The target is a TNase-like domain-containing protein from Flavobacteriales.

Target sequence: MHYNEITPENTQSDVSKTVNSSTKYFLIPEIITETYWIVERVLDGDTLIVREEFGQVSKEIRLYGLDAPEVHMSRKMREDEAKSHLPAAFLQELGLQSLDYVFQMCPPGTRITLLIEKKNELDFWLRQLAYVILPSGECLNELLITNGWAKASHSYYCSMLSEYQQLNFEAKQQHRGNYLSVDVL

Starting minibinder sequence: EDEEEFLRRYNRRQNRQVIKYLKKLIRLFKKLKEKSDDEEIEKAIELAEEAIEKLKKHPDNYEVREEIRKKIQPVLRSLRDEYFDIIDELRN

Predicted structure:
């Protein structure tokens, strides 16, 4: 018996772009899947603390491929306040909005799956790099960029970076998330 | 068993990678120390040096790596956030 299913791969792409599927992430070569992790704390828009559901290990997760605005009042933020038309409190608010989005999508107690690229497991700061797959089946990394809460960043390289750059451009053009308030993250 | 041997090789590779980054962080923090007299920078260097010595003594031990990670990550985060712009300049 032949499967001659002519699939509607030509269906409306706009609907497909708003429904994020994690299937493509599982197809990344040499991807490592770690299940049974629980969100313990959301630190900012690109960093989580997670714990084993059935164990005692906790670790800090840095999301692949993106960079969210800072939530801490840094020395740079305080210095820029005097030199820019943007107050430091406004810059911090952008980071807090991204944090709020992540907290909405995966509040503490949420069960997640980590997808880790074998040859790119840790960043310079010894944090676990990962894609975070939500219970919905959506990828948190992709949602952040698609909805304008983080920019695509080559500093946290990943196999999906090219796709994330395209999503970032679209989010900017549509004034999503942070891009409602600023032109550049 | 083969599973135990796999875990030993995996942990040895992971511990070597952690040592590599700790050495790079020490170099970075020594440069940062030239630009700031913050006591926390010297503490981070000392913690990183201690961590390297522990990993060398226990080259395939997962629990030692996790103990080190738990102890050092808050310090690394604090310095990264406090000195973000200076660190970015020094790494470029």

All structures and binding outcomes here are computed predictions, not measurements.

## Design 1: R80->L

Would the binder with R80->L outcompete the starting design for the target?

Prediction: No, it would plausibly lose by a wide margin.

R80, on the binder's third helix, rests against target W125 and R127. Leucine removes a positive charge that sits close to R127's own, yet the binder no longer docks convincingly. Arginine's long reach may matter more than that repulsion.

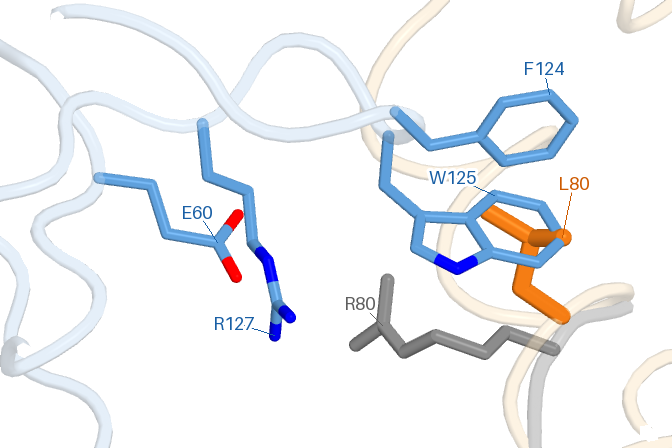
R80->L beside target E60, F124, W125 and R127, with the old side chain gray, the new one orange and target residues blue. Throughout, dashed lines are the polar contacts of just the one model drawn; only those that persist from model to model count as bonds in the text.

## Design 2: F29->I/R91->I

Does F29->I/R91->I hurt or help binding?

Prediction: Neither.

In helix 1, isoleucine gives up F29's contact with target W125. In helix 3, R91 lay against target F124, whereas I91 only grazes W125. Binder L25 picks up target L126, perhaps compensating. The starting design stays.

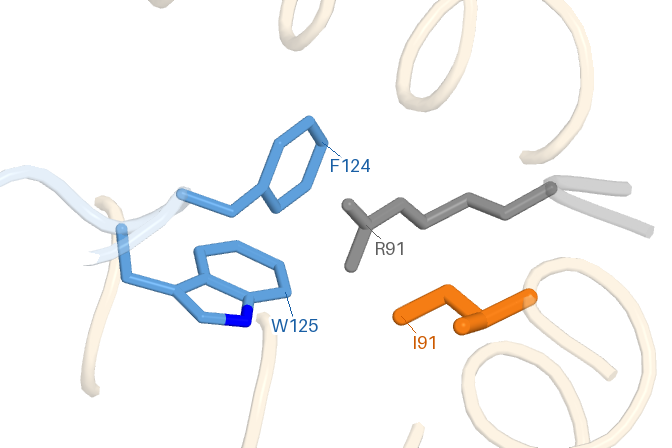
R91->I beside target F124 and W125.

## Design 3: R80->P

Is the effect of R80->P on affinity positive, negative or null?

Prediction: Strongly negative.

No reliable binding mode emerges. Proline cannot match arginine's reach toward target W125 and R127, and it may also distort helix 3.

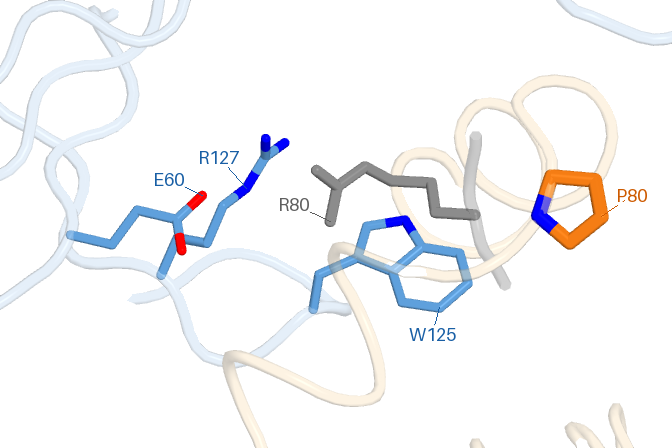
R80->P beside target E60, W125 and R127.

## Design 4: L76->M/R80->W

Is binding better after L76->M/R80->W, or not?

Prediction: It is much worse.

Binder L76 lies against target W125 and L126, one helical turn from R80. With methionine and tryptophan in their places, the binder's placement becomes uncertain. Bulk seems no substitute for arginine, though either mutation could contribute.

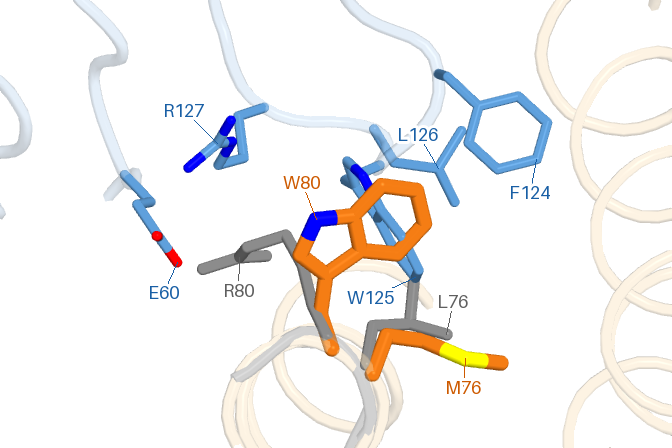
L76->M/R80->W beside target F124, W125, L126 and R127.

## Design 5: Y62->L/R80->E

How does Y62->L/R80->E alter the interaction with the target?

Prediction: It is greatly diminished.

Y62, in helix 3, only brushes target V57. Glutamate at binder position 80 could in principle attract target R127, but the model finds no convincing complex. Y62->L clouds the blame, although every replacement of R80 so far has fared badly.

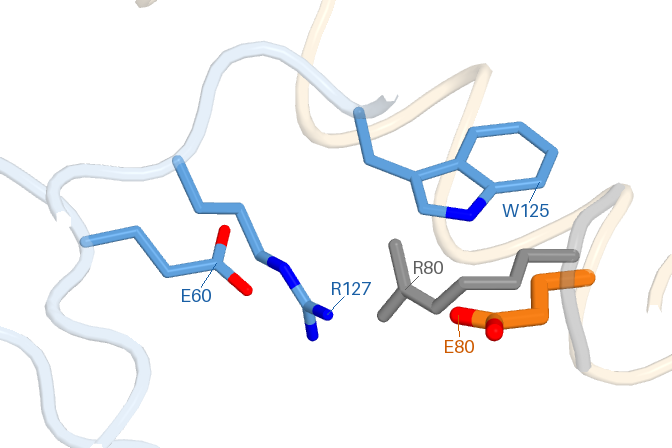
R80->E beside target E60, W125 and R127.

## Design 6: R13->E/Y21->A

How does R13->E/Y21->A compare in affinity with the best design so far?

Prediction: It falls far short.

Both mutations are in helix 1. R13's salt bridge to target E121 disappears. Y21's ring spread across target L122, D123, F124 and L126, while little alanine just reaches L126. Either loss could matter.

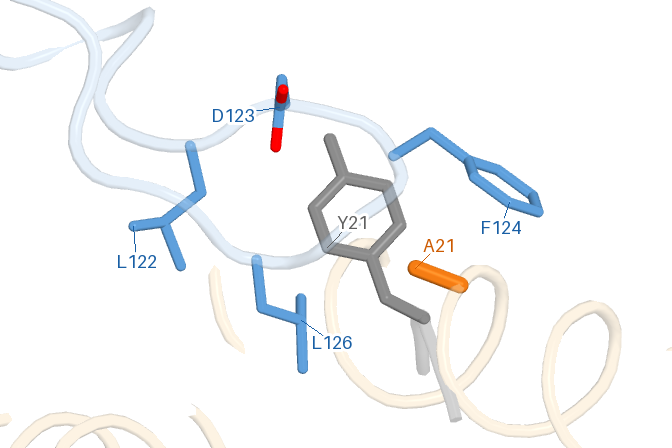
Y21->A beside target L122, D123, F124 and L126.

## Design 7: R69->A/I86->V

Would R69->A/I86->V outcompete the best design so far?

Prediction: No, it would plausibly lose.

In helix 3, alanine gives up R69's light touch on target S58 and K59, and binder position 86 makes no lasting contact before or after. These small changes do not readily explain the drop.

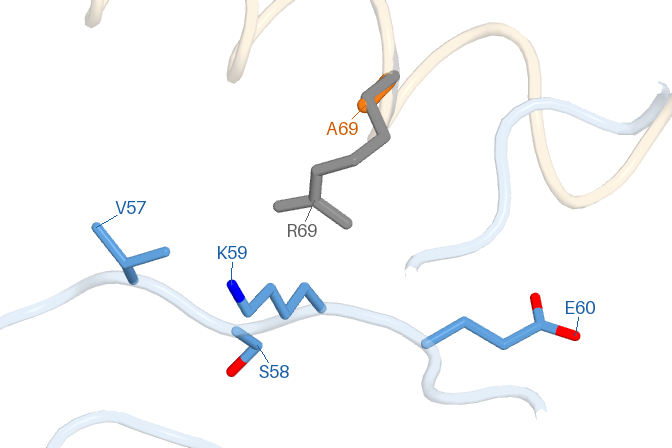
R69->A beside target V57, S58, K59 and E60.

## Design 8: Y21->R/E82->Q

Does Y21->R/E82->Q help binding or hurt it?

Prediction: It hurts.

Of the target patch that Y21 covered, arginine keeps only L126, suggesting that a flat ring fits better. In helix 3, neutral Q82 trades E82's salt bridge with target R75 for a backbone hydrogen bond, which may also carry a cost.

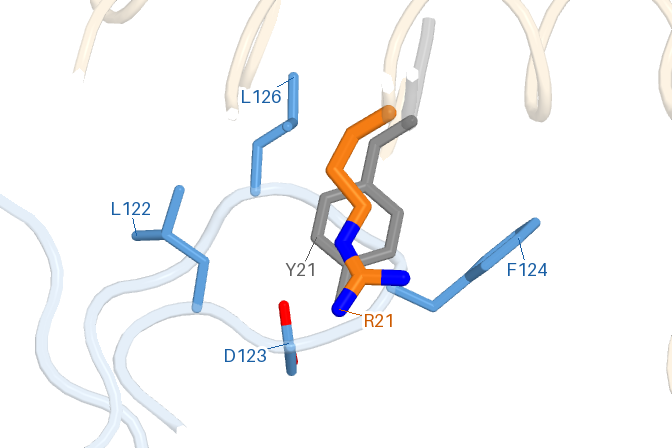
Y21->R beside target L122, D123, F124 and L126.

## Design 9: R69->Y/L76->F

Is the effect of R69->Y/L76->F on affinity positive, negative or null?

Prediction: Negative.

Binder Y69 skims target L122 and L126 instead of S58 and K59. Binder F76 keeps target W125 but loses L126. Elsewhere, binder Q14 loses its hydrogen bond to target E121, while binder L25 and F84 gain packing. The added rings may fit awkwardly, but their effects cannot be separated.

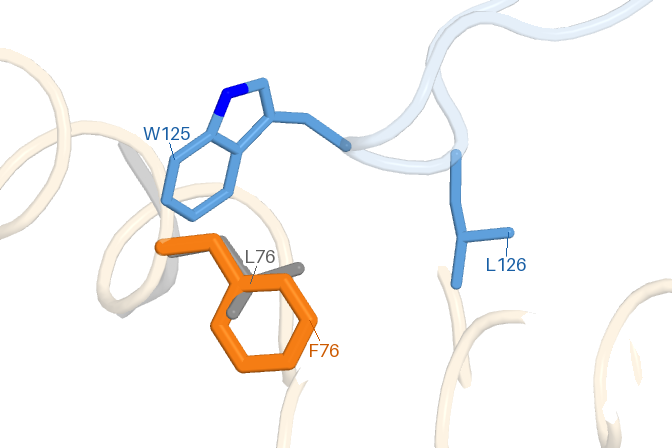
L76->F beside target W125 and L126.

## Design 10: R69->W

Is binding better after R69->W?

Prediction: No, it is far worse.

R69 makes only glancing contact with target S58 and K59, yet tryptophan here leaves the binder without a dependable pose. Designs carrying alanine or tyrosine also lost ground, so this spot may prefer a long, flexible, charged side chain.

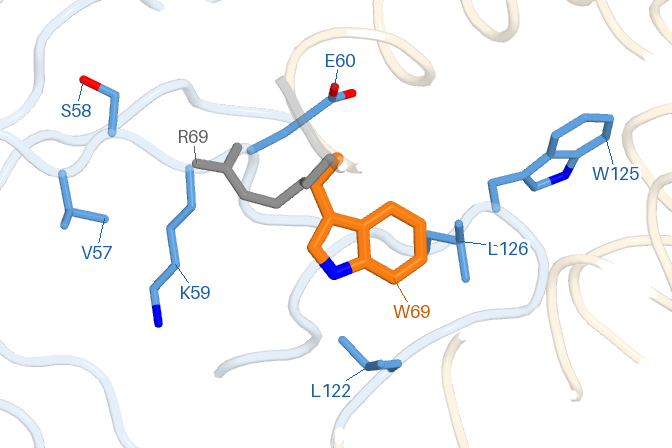
R69->W beside target S58, K59, L122 and L126.

## Design 11: R13->E/K70->Q

How does R13->E/K70->Q change the interaction?

Prediction: It is enhanced.

K70, in helix 3, had no stable partner, but Q70 hydrogen-bonds to the backbone of target S58. Binder Q73 gains a bond to the backbone of E60 on the same target strand, and binder R69 and F84 settle against target L122 and S74, respectively.

Helix 1 gives something up: E13 only grazes target K119, the links from positions 13 and 14 to target E121 vanish, and Y21 leaves target L122. Neutral glutamine may approach target K59 more easily than lysine does, though neither mutation is tested alone. Both are carried forward in the best design so far.

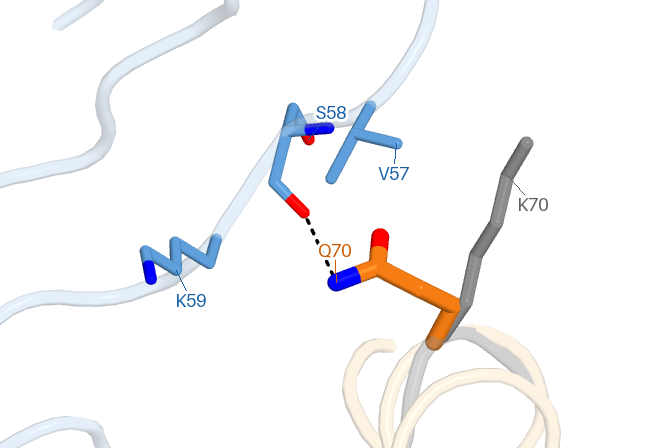
K70->Q beside target V57, S58 and K59.

## Design 12: L25->V

How does L25->V compare in affinity with the best design so far?

Prediction: It falls short.

L25, in helix 1, contacts target F124 and W125. Valine keeps only F124, probably because it is too short to span both rings. Hydrogen bonds also rearrange around binder Y21 and Q73.

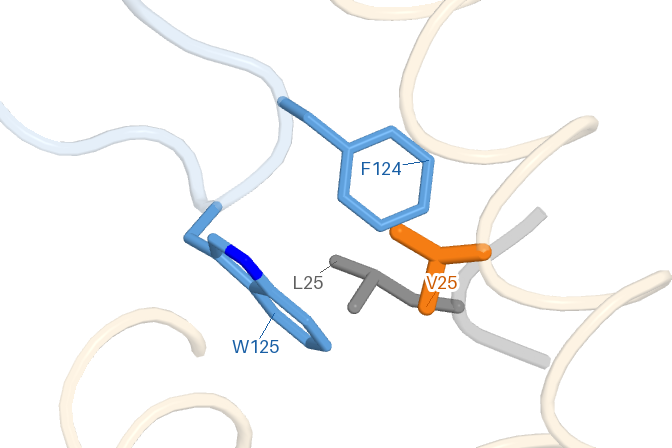
L25->V beside target F124 and W125.

## Design 13: L7->H

Would L7->H outcompete the best design so far?

Prediction: Plausibly not; they look evenly matched.

Neither leucine nor histidine holds a contact with the target from this early position in helix 1, which likely explains the tie. L7 stays.

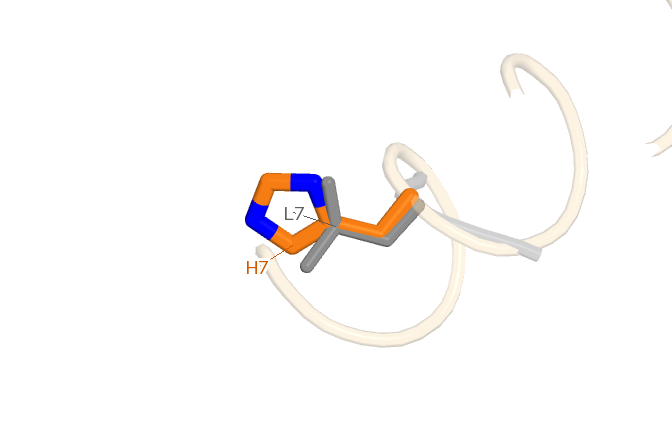
L7->H, with no target residue near enough to draw.

## Design 14: V18->Y

Does V18->Y hurt or help binding?

Prediction: It hurts badly.

V18, in helix 1, lightly touches target L122 and L126, and tyrosine presses against both. However, binder Y21 loses target D123, binder Q73 loses its bond to the target E60 backbone, and binder F84 loses target E70. The larger ring may wedge other parts of the interface out of place.

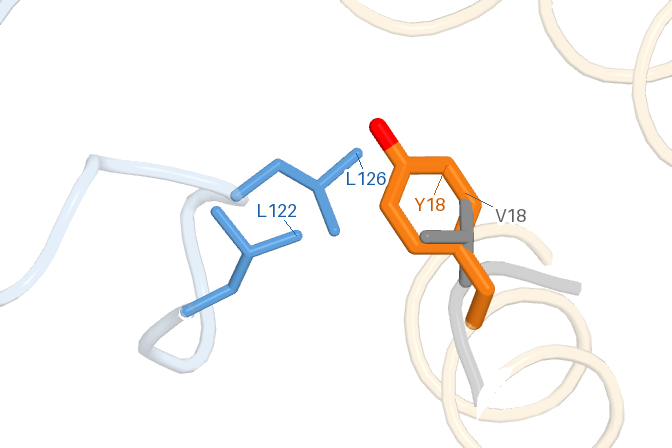
V18->Y beside target L122 and L126.

## Design 15: D81->R

Is the effect of D81->R on affinity positive, negative or null?

Prediction: Positive.

D81, in helix 3, hardly reaches target H72. Arginine lies against that histidine and hydrogen-bonds to it, while its backbone bonds to the backbone of target K76. A longer side chain with a polar tip seems to suit this loop. Farther away, binder Y62 gains a hydrogen bond to target E52, and helix 1 shuffles its packing. D81->R joins the best design so far.

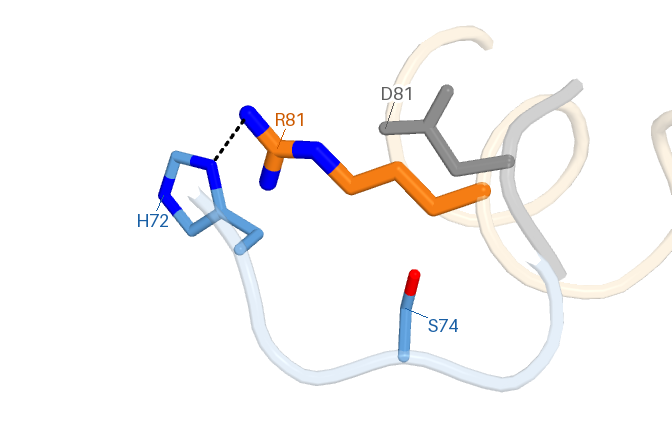
D81->R beside target H72 and S74.

## Design 16: Q14->R

Is binding better after Q14->R, or not?

Prediction: It is much worse.

In the best design so far, Q14 on helix 1 again hydrogen-bonds to target E121. Arginine instead forms a salt bridge with target E60 and bonds to the backbone of target W125, with the binder in a different pose. These new contacts apparently come at the expense of a better overall fit.

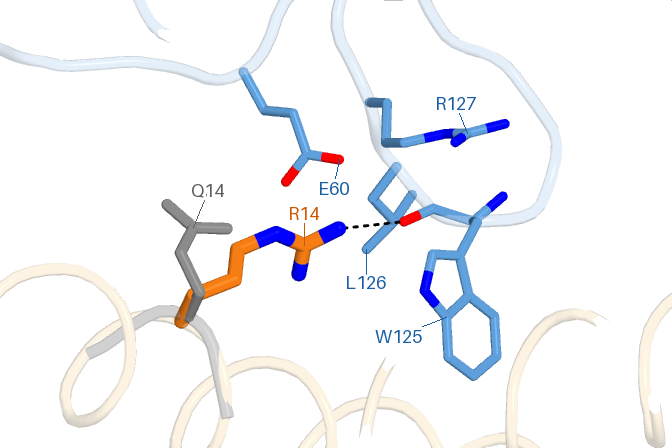
Q14->R beside target E60, W125, L126 and R127.

## What the target wants

The best design overall is design 15, carrying R13->E/K70->Q/D81->R. It is predicted to bind far better than the start, with a confidently modelled interface.

Final sequence: EDEEEFLRRYNREQNRQVIKYLKKLIRLFKKLKEKSDDEEIEKAIELAEEAIEKLKKHPDNYEVREEIRQKIQPVLRSLRREYFDIIDELRN

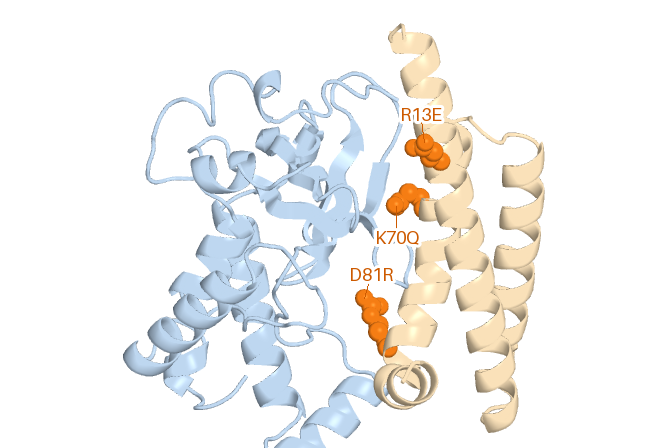
The final complex, with the target pale blue, the binder pale orange and the side chains of R13->E/K70->Q/D81->R as orange spheres.

The predictions favor a binder that wraps the target's hydrophobic F124, W125 and L126 loop with closely fitted side chains. On the binder, that means an aromatic ring at 21, leucine's reach at 25 and a small residue at 18, probably with leucine at 76. They also favor keeping binder R80, despite nearby target R127, and binder R69.

Around that core, they favor polar side chains that can hydrogen-bond. In the final model, binder Q14 meets target E121, binder Q70 lies against target K59 and bonds to the backbone of target E60, and binder R81 engages target H72. Binder R77 adds a salt bridge to target E60, though its importance is untested.

The changes to avoid on the binder, by these predictions, are replacing R80, shortening L25, putting large rings at 18 or 69, and placing arginine at 14. More contact at one position can come with a worse predicted fit across the whole interface.